The target is a bacterial transcriptional regulator, the AbiEi antitoxin of a type IV toxin-antitoxin system.

Target sequence: MLYDFLIRTYGQGEPIFLADVSYKDMKPAMLRQAMSKLVEKGQLRRFDKGIYYIPDTSIFPSGAFLSSDKVIERRYLSAKGQRCGYISGQNFANQFGLTTQVPISCTVVSNKATTKERRIRLGQQEIILRQPRCTITKQNYLVLQILDLLADVDRYSEIEQEEARQRFKDYLGRAEMSFSSMEQYLDYYPVKIFKNMYEMGLLYGLPA

Starting minibinder: MIARFADWVLRIDQEGNRYDLLLSRGDRSVRIEPPRPDVTPEEAADALLAAIERSDDPAAYRAMFRGMELILQAAQ

Every structure and binding effect described here is a computer prediction, not a measurement.

Q: What does Leu49→Val do to the starting binder?

A: It is predicted to be very harmful. Leu49 sits on the binder's first helix and rests against the target's Lys195 and Tyr198. With valine there, the binder has no reliable placement on the target. Valine is also hydrophobic, but it is shorter and less suited to a helix, so it may fail to reach this surface. Leucine stays.

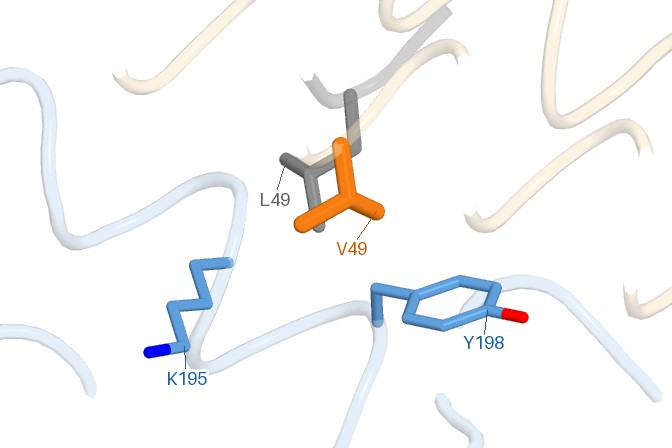
Leu49→Val is shown with the old side chain in gray, the new one in orange, and target residues Lys195 and Tyr198 in blue. Dashes in these pictures mark polar contacts in a single prediction; the discussion ignores those that don't recur across predictions.

Q: How does Asp46→Ser, on the same helix, fare?

A: This change is predicted to be harmless, though no improvement. Asp46 lies against the target's Tyr198 and forms a hydrogen bond with it. Serine keeps the bond and gives up the packing, which suggests that the packing adds little. The starting design remains the best so far.

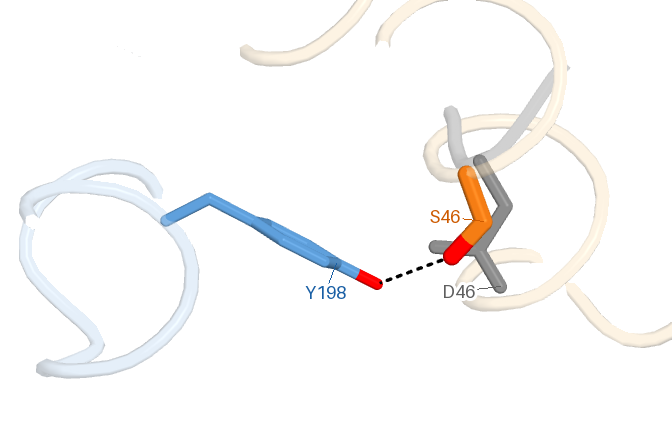
Asp46→Ser is shown beside the target's Tyr198.

Q: What happens with Glu53→Gln, farther along the binder's first helix?

A: The design is predicted to bind about as tightly as before. Both side chains only graze the target's Lys195, so the negative charge probably contributes little. The binder's Arg62 also picks up contact with the target's Glu183, with no clear net benefit. The change is not kept.

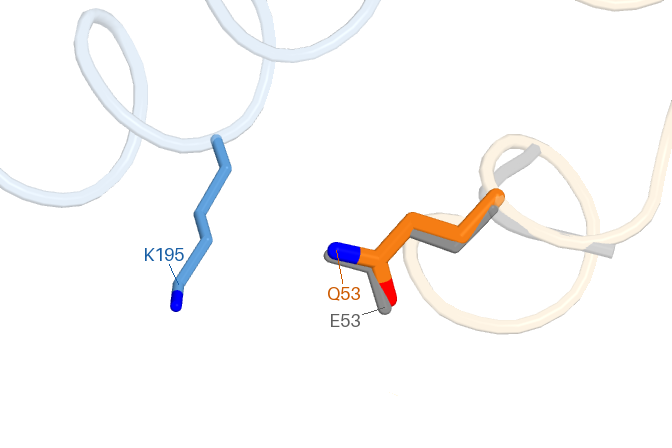
Glu53→Gln is shown near the target's Lys195.

Q: What if Glu42→Ile and Arg66→Lys are made together?

A: The pair is predicted to destabilize the complex. Glu42, on the binder's first helix, touches the target's Tyr204 and makes a backbone hydrogen bond to its Tyr198. Arg66, on the binder's second helix, lies against the target's Glu183 and forms a salt bridge with it. The new complex is too uncertain to read contacts from. Lysine preserves the charge but not arginine's shape, and isoleucine replaces a charged group with a greasy one, so either could be responsible. Both are dropped.

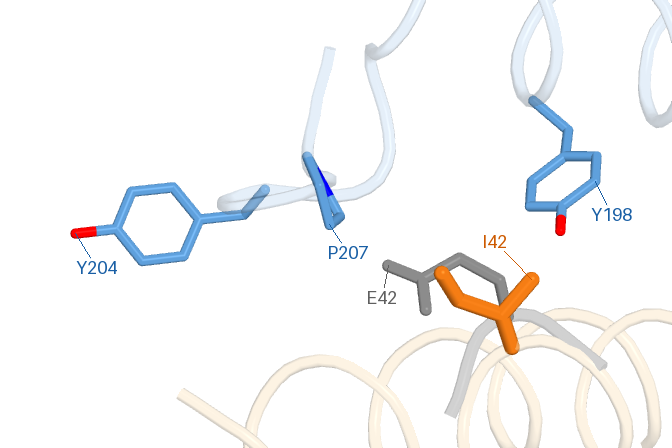
Glu42→Ile is shown with target residues Tyr198, Tyr204 and Pro207.

Q: How about Arg66→Tyr on its own?

A: This design is predicted to bind more weakly, and it settles into no convincing position on the target. Tyrosine offers a ring for packing but has no positive charge, so losing the salt bridge to the target's Glu183 is a plausible cause. The binder keeps Arg66.

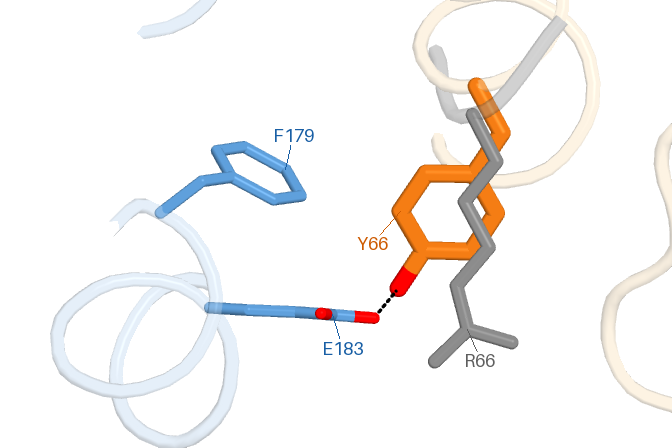
Arg66→Tyr is shown with the target's Phe179 and Glu183.

Q: What is the effect of Phe65→Leu, on the binder's second helix?

A: It is predicted to be severely damaging. Phe65 nestles into a hydrophobic patch formed by the target's Phe179, Leu186, Phe194, Met197 and Leu203. With leucine, no dependable complex emerges. The smaller side chain probably cannot span the patch as the broad aromatic ring does. The starting design is still the best so far.

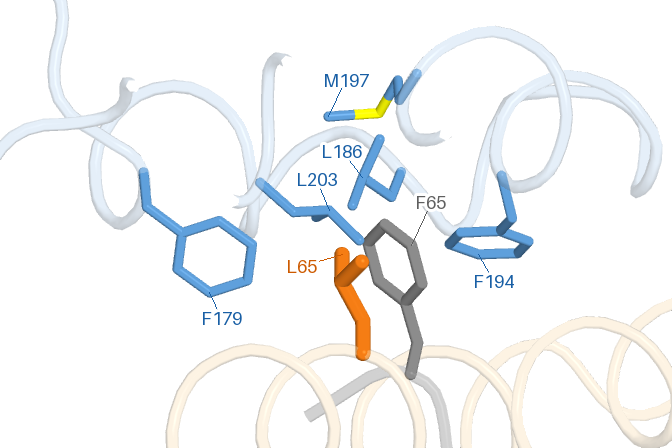
Phe65→Leu is shown among target residues Phe179, Leu186, Phe194, Met197 and Leu203.

Q: What comes of combining Leu49→Ser with Arg66→His?

A: The design is predicted to bind worse. Its placement is uncertain, leaving only the old contacts as a guide. Serine is small and polar where leucine met the target's Lys195 and Tyr198, and histidine is short and mostly neutral where arginine paired with the target's Glu183. Either loss could matter, and neither change is carried forward.

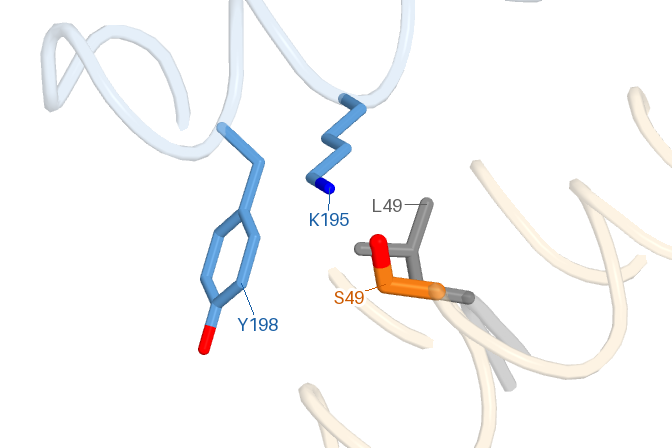
Leu49→Ser is shown beside the target's Lys195 and Tyr198.

Q: And Ala45→Trp together with Arg66→Asn?

A: These changes are predicted to destabilize the complex greatly. Ala45, on the binder's first helix, sits against the target's Tyr198, where tryptophan may be too bulky. Asparagine, being uncharged, cannot replace the salt bridge to the target's Glu183. No trustworthy bound structure results, and the two effects cannot be separated. Both changes are discarded.

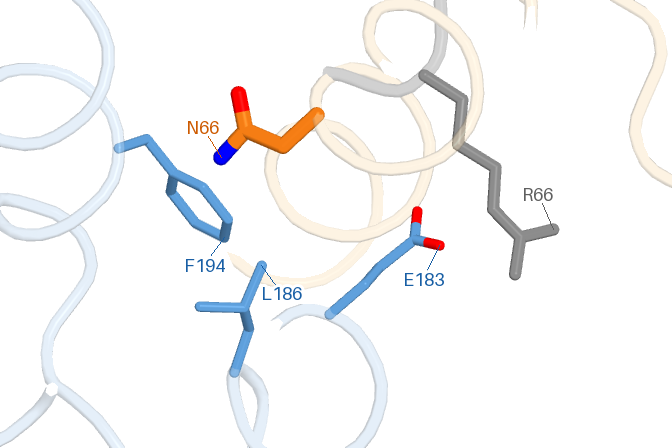
Arg66→Asn is laid onto the earlier design's pose, with target residues Glu183, Leu186 and Phe194.

Q: What does Glu69→His do on the binder's second helix?

A: The design is predicted to bind much more tightly. Glu69 touches only the target's Phe179. Histidine keeps that contact, reaches the target's Leu203 and forms a hydrogen bond with the backbone of its Leu206. A mostly neutral ring that can also hydrogen-bond seems to suit this greasy edge better than a carboxylate does.

Contacts shift elsewhere too. The binder's Gln73 gains hydrogen bonds to the target backbone at Leu203 and Tyr204, and the binder's Leu49 now meets the target's Phe194. The binder's Asp46 stops packing against the target's Tyr198 but keeps its hydrogen bond. This becomes the best design so far, and His69 is carried forward.

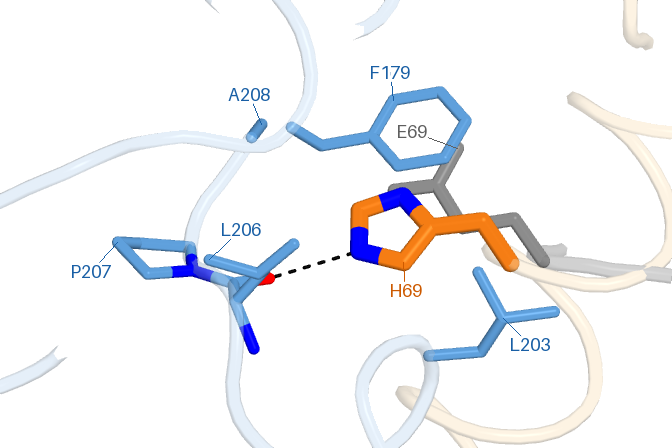
Glu69→His is shown with target residues Phe179, Leu203, Leu206, Pro207 and Ala208.

Q: With His69 in place, how does Ala6→Gly fare?

A: It is predicted to be tolerated, with binding essentially unchanged. Position 6 lies in a binder loop, and neither residue makes lasting contact with the target, so the missing methyl group takes nothing directly from the interface. Ala6 stays.

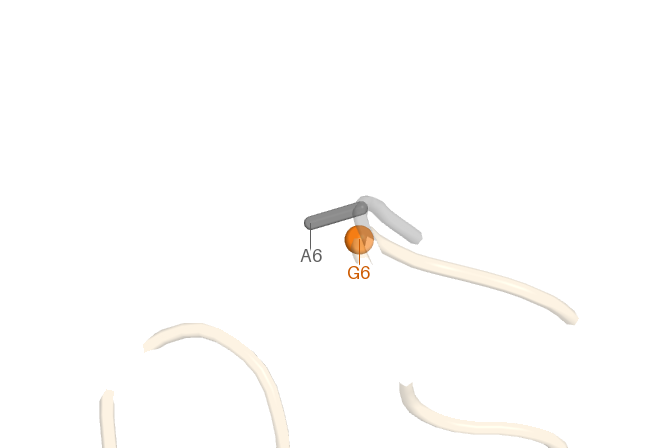
Ala6→Gly is shown with no target residue near enough to draw.

Q: What does Phe65→Leu do in the binder that carries His69?

A: It is predicted to be very harmful here as well. This time the contacts can be read: leucine still touches the target's Phe179, Phe194 and Leu203, but no longer reaches Leu186 or Met197. The binder's Leu49 also loses the target's Phe194.

Nearby, the binder's Gln73 moves a hydrogen bond along the target backbone from Leu203 to Leu206, and the binder's His69 gains contact with the target's Ala208. These adjustments do not make up the loss, which supports the idea that the patch needs a larger side chain to fill it. Phe65 is retained.

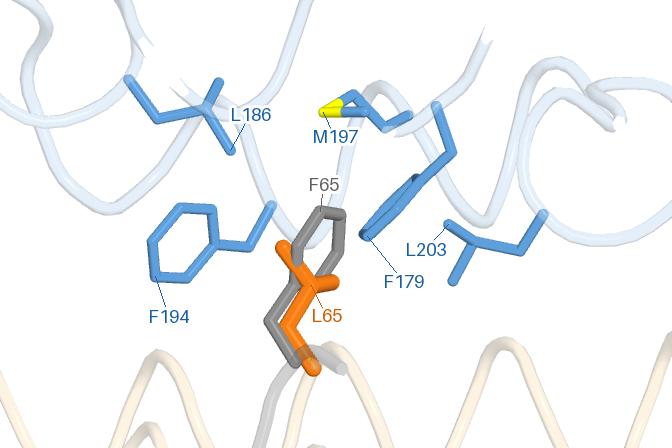
Phe65→Leu is shown against the target's Phe179, Leu186, Phe194, Met197 and Leu203.

Q: What about Ser24→Ala, on the binder's third strand?

A: The change is predicted to be neutral. Neither serine nor alanine has a persistent contact with the target, so removing the hydroxyl breaks no steady interaction across the interface. The best design so far is unchanged.

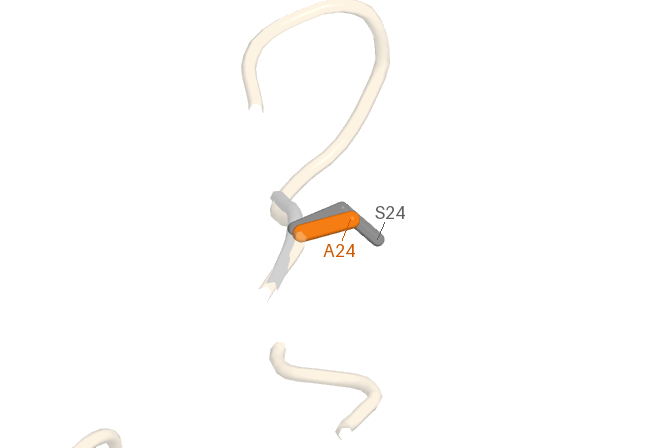
Ser24→Ala is shown with no target residue within drawing range.

Q: What happens when Ser24→Ala is paired with Tyr61→Arg?

A: The combination is predicted to be advantageous. Ala24 still stays clear of the target and made no appreciable difference alone, so the gain most likely comes from position 61, on the binder's second helix. Arginine lies against the target's Val191 and Phe194 just as tyrosine does, presumably using the hydrocarbon part of its side chain. The contacts therefore do not explain the improvement. Both changes are kept in the new best design so far.

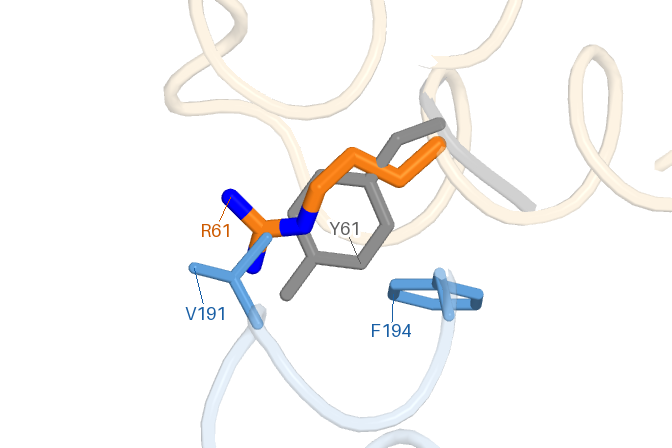
Tyr61→Arg is shown with the target's Val191 and Phe194.

Q: How does the binder respond to Ala45→Lys and Ile52→Asn, both on its first helix?

A: It is predicted to bind far worse. In the best design so far, Ala45 meets the target's Tyr198 and Ile52 meets the target's Phe194. After the changes, the binder cannot be placed with any certainty. A long, charged lysine may crowd the tyrosine, and polar asparagine is probably a poor partner for the phenylalanine, but neither is tested alone. Both are set aside.

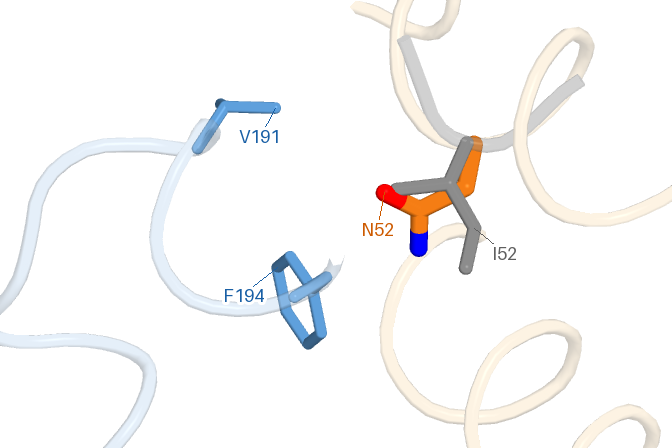
Ile52→Asn is shown beside target residues Val191 and Phe194.

Q: What is the effect of Asp46→Glu?

A: It is predicted to be harmless, without a clear gain. The longer side chain keeps the hydrogen bond to the target's Tyr198 and adds packing against it, while the binder's Ala45 and Leu49 lose touch with that same tyrosine. The gain and the losses may simply cancel. Asp46 stays.

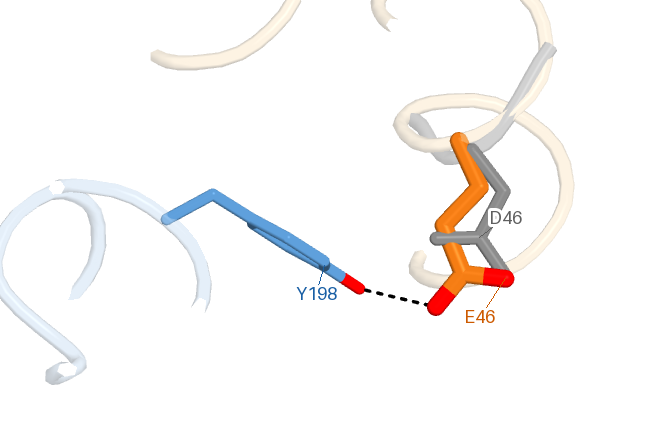
Asp46→Glu is shown next to the target's Tyr198.

Q: What does Ala59→Glu do on the binder's second helix?

A: The design is predicted to bind neither better nor worse. Although this helix supplies much of the interface, position 59 does not consistently touch the target with either side chain, so the added charge apparently finds no partner there. The change is not adopted.

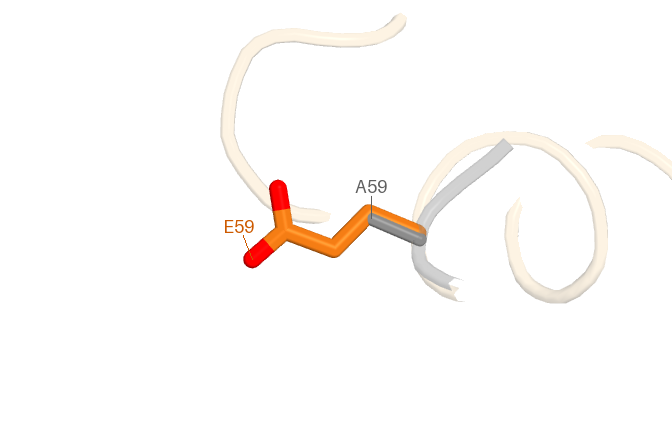
Ala59→Glu is shown with no target residue close enough to appear.

The best design overall carries Ser24→Ala, Tyr61→Arg and Glu69→His. It is predicted to bind far better than the starting design, and its interface is modelled with confidence.

Final sequence: MIARFADWVLRIDQEGNRYDLLLARGDRSVRIEPPRPDVTPEEAADALLAAIERSDDPAARRAMFRGMHLILQAAQ

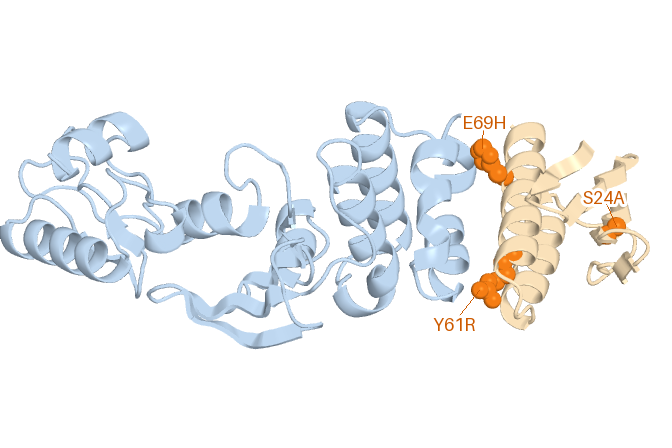
The whole final complex is shown with the target in pale blue, the binder in pale orange, and the side chains that differ from the start as orange spheres.

The predictions favor a binder whose two helices cover the target's hydrophobic surface and make polar contacts around its rim. At the center, they favor phenylalanine at binder position 65, spanning the target's Phe179, Leu186, Phe194, Met197 and Leu203. Beside it, the binder's Leu49 supplies a long hydrophobic side chain against the target's Phe194, Lys195 and Tyr198. The binder's Ala45, Ile52, Met68 and Leu72 complete this nonpolar face, though none is changed on its own.

At the rim, the predictions strongly favor histidine over glutamate at binder position 69, where it combines ring packing with a hydrogen bond to the target backbone. The binder's Gln73 and Gln76 bond to the same stretch of backbone. Arginine appears preferable to tyrosine at binder position 61, and the binder's Arg62 and Arg66 supply positive charge to the acidic patch formed by the target's Glu183 and Asp187. The target's Tyr198 makes hydrogen bonds with the binder's backbone at Glu42 and with binder position 46, where aspartate, serine and glutamate serve about equally.

The changes tried at binder positions 6, 24, 53 and 59 make little predicted difference. What the predictions argue against is shrinking Phe65 or Leu49, giving up Arg66 and, on the less direct evidence of paired changes, placing a bulky residue at position 45 or a polar one at position 52.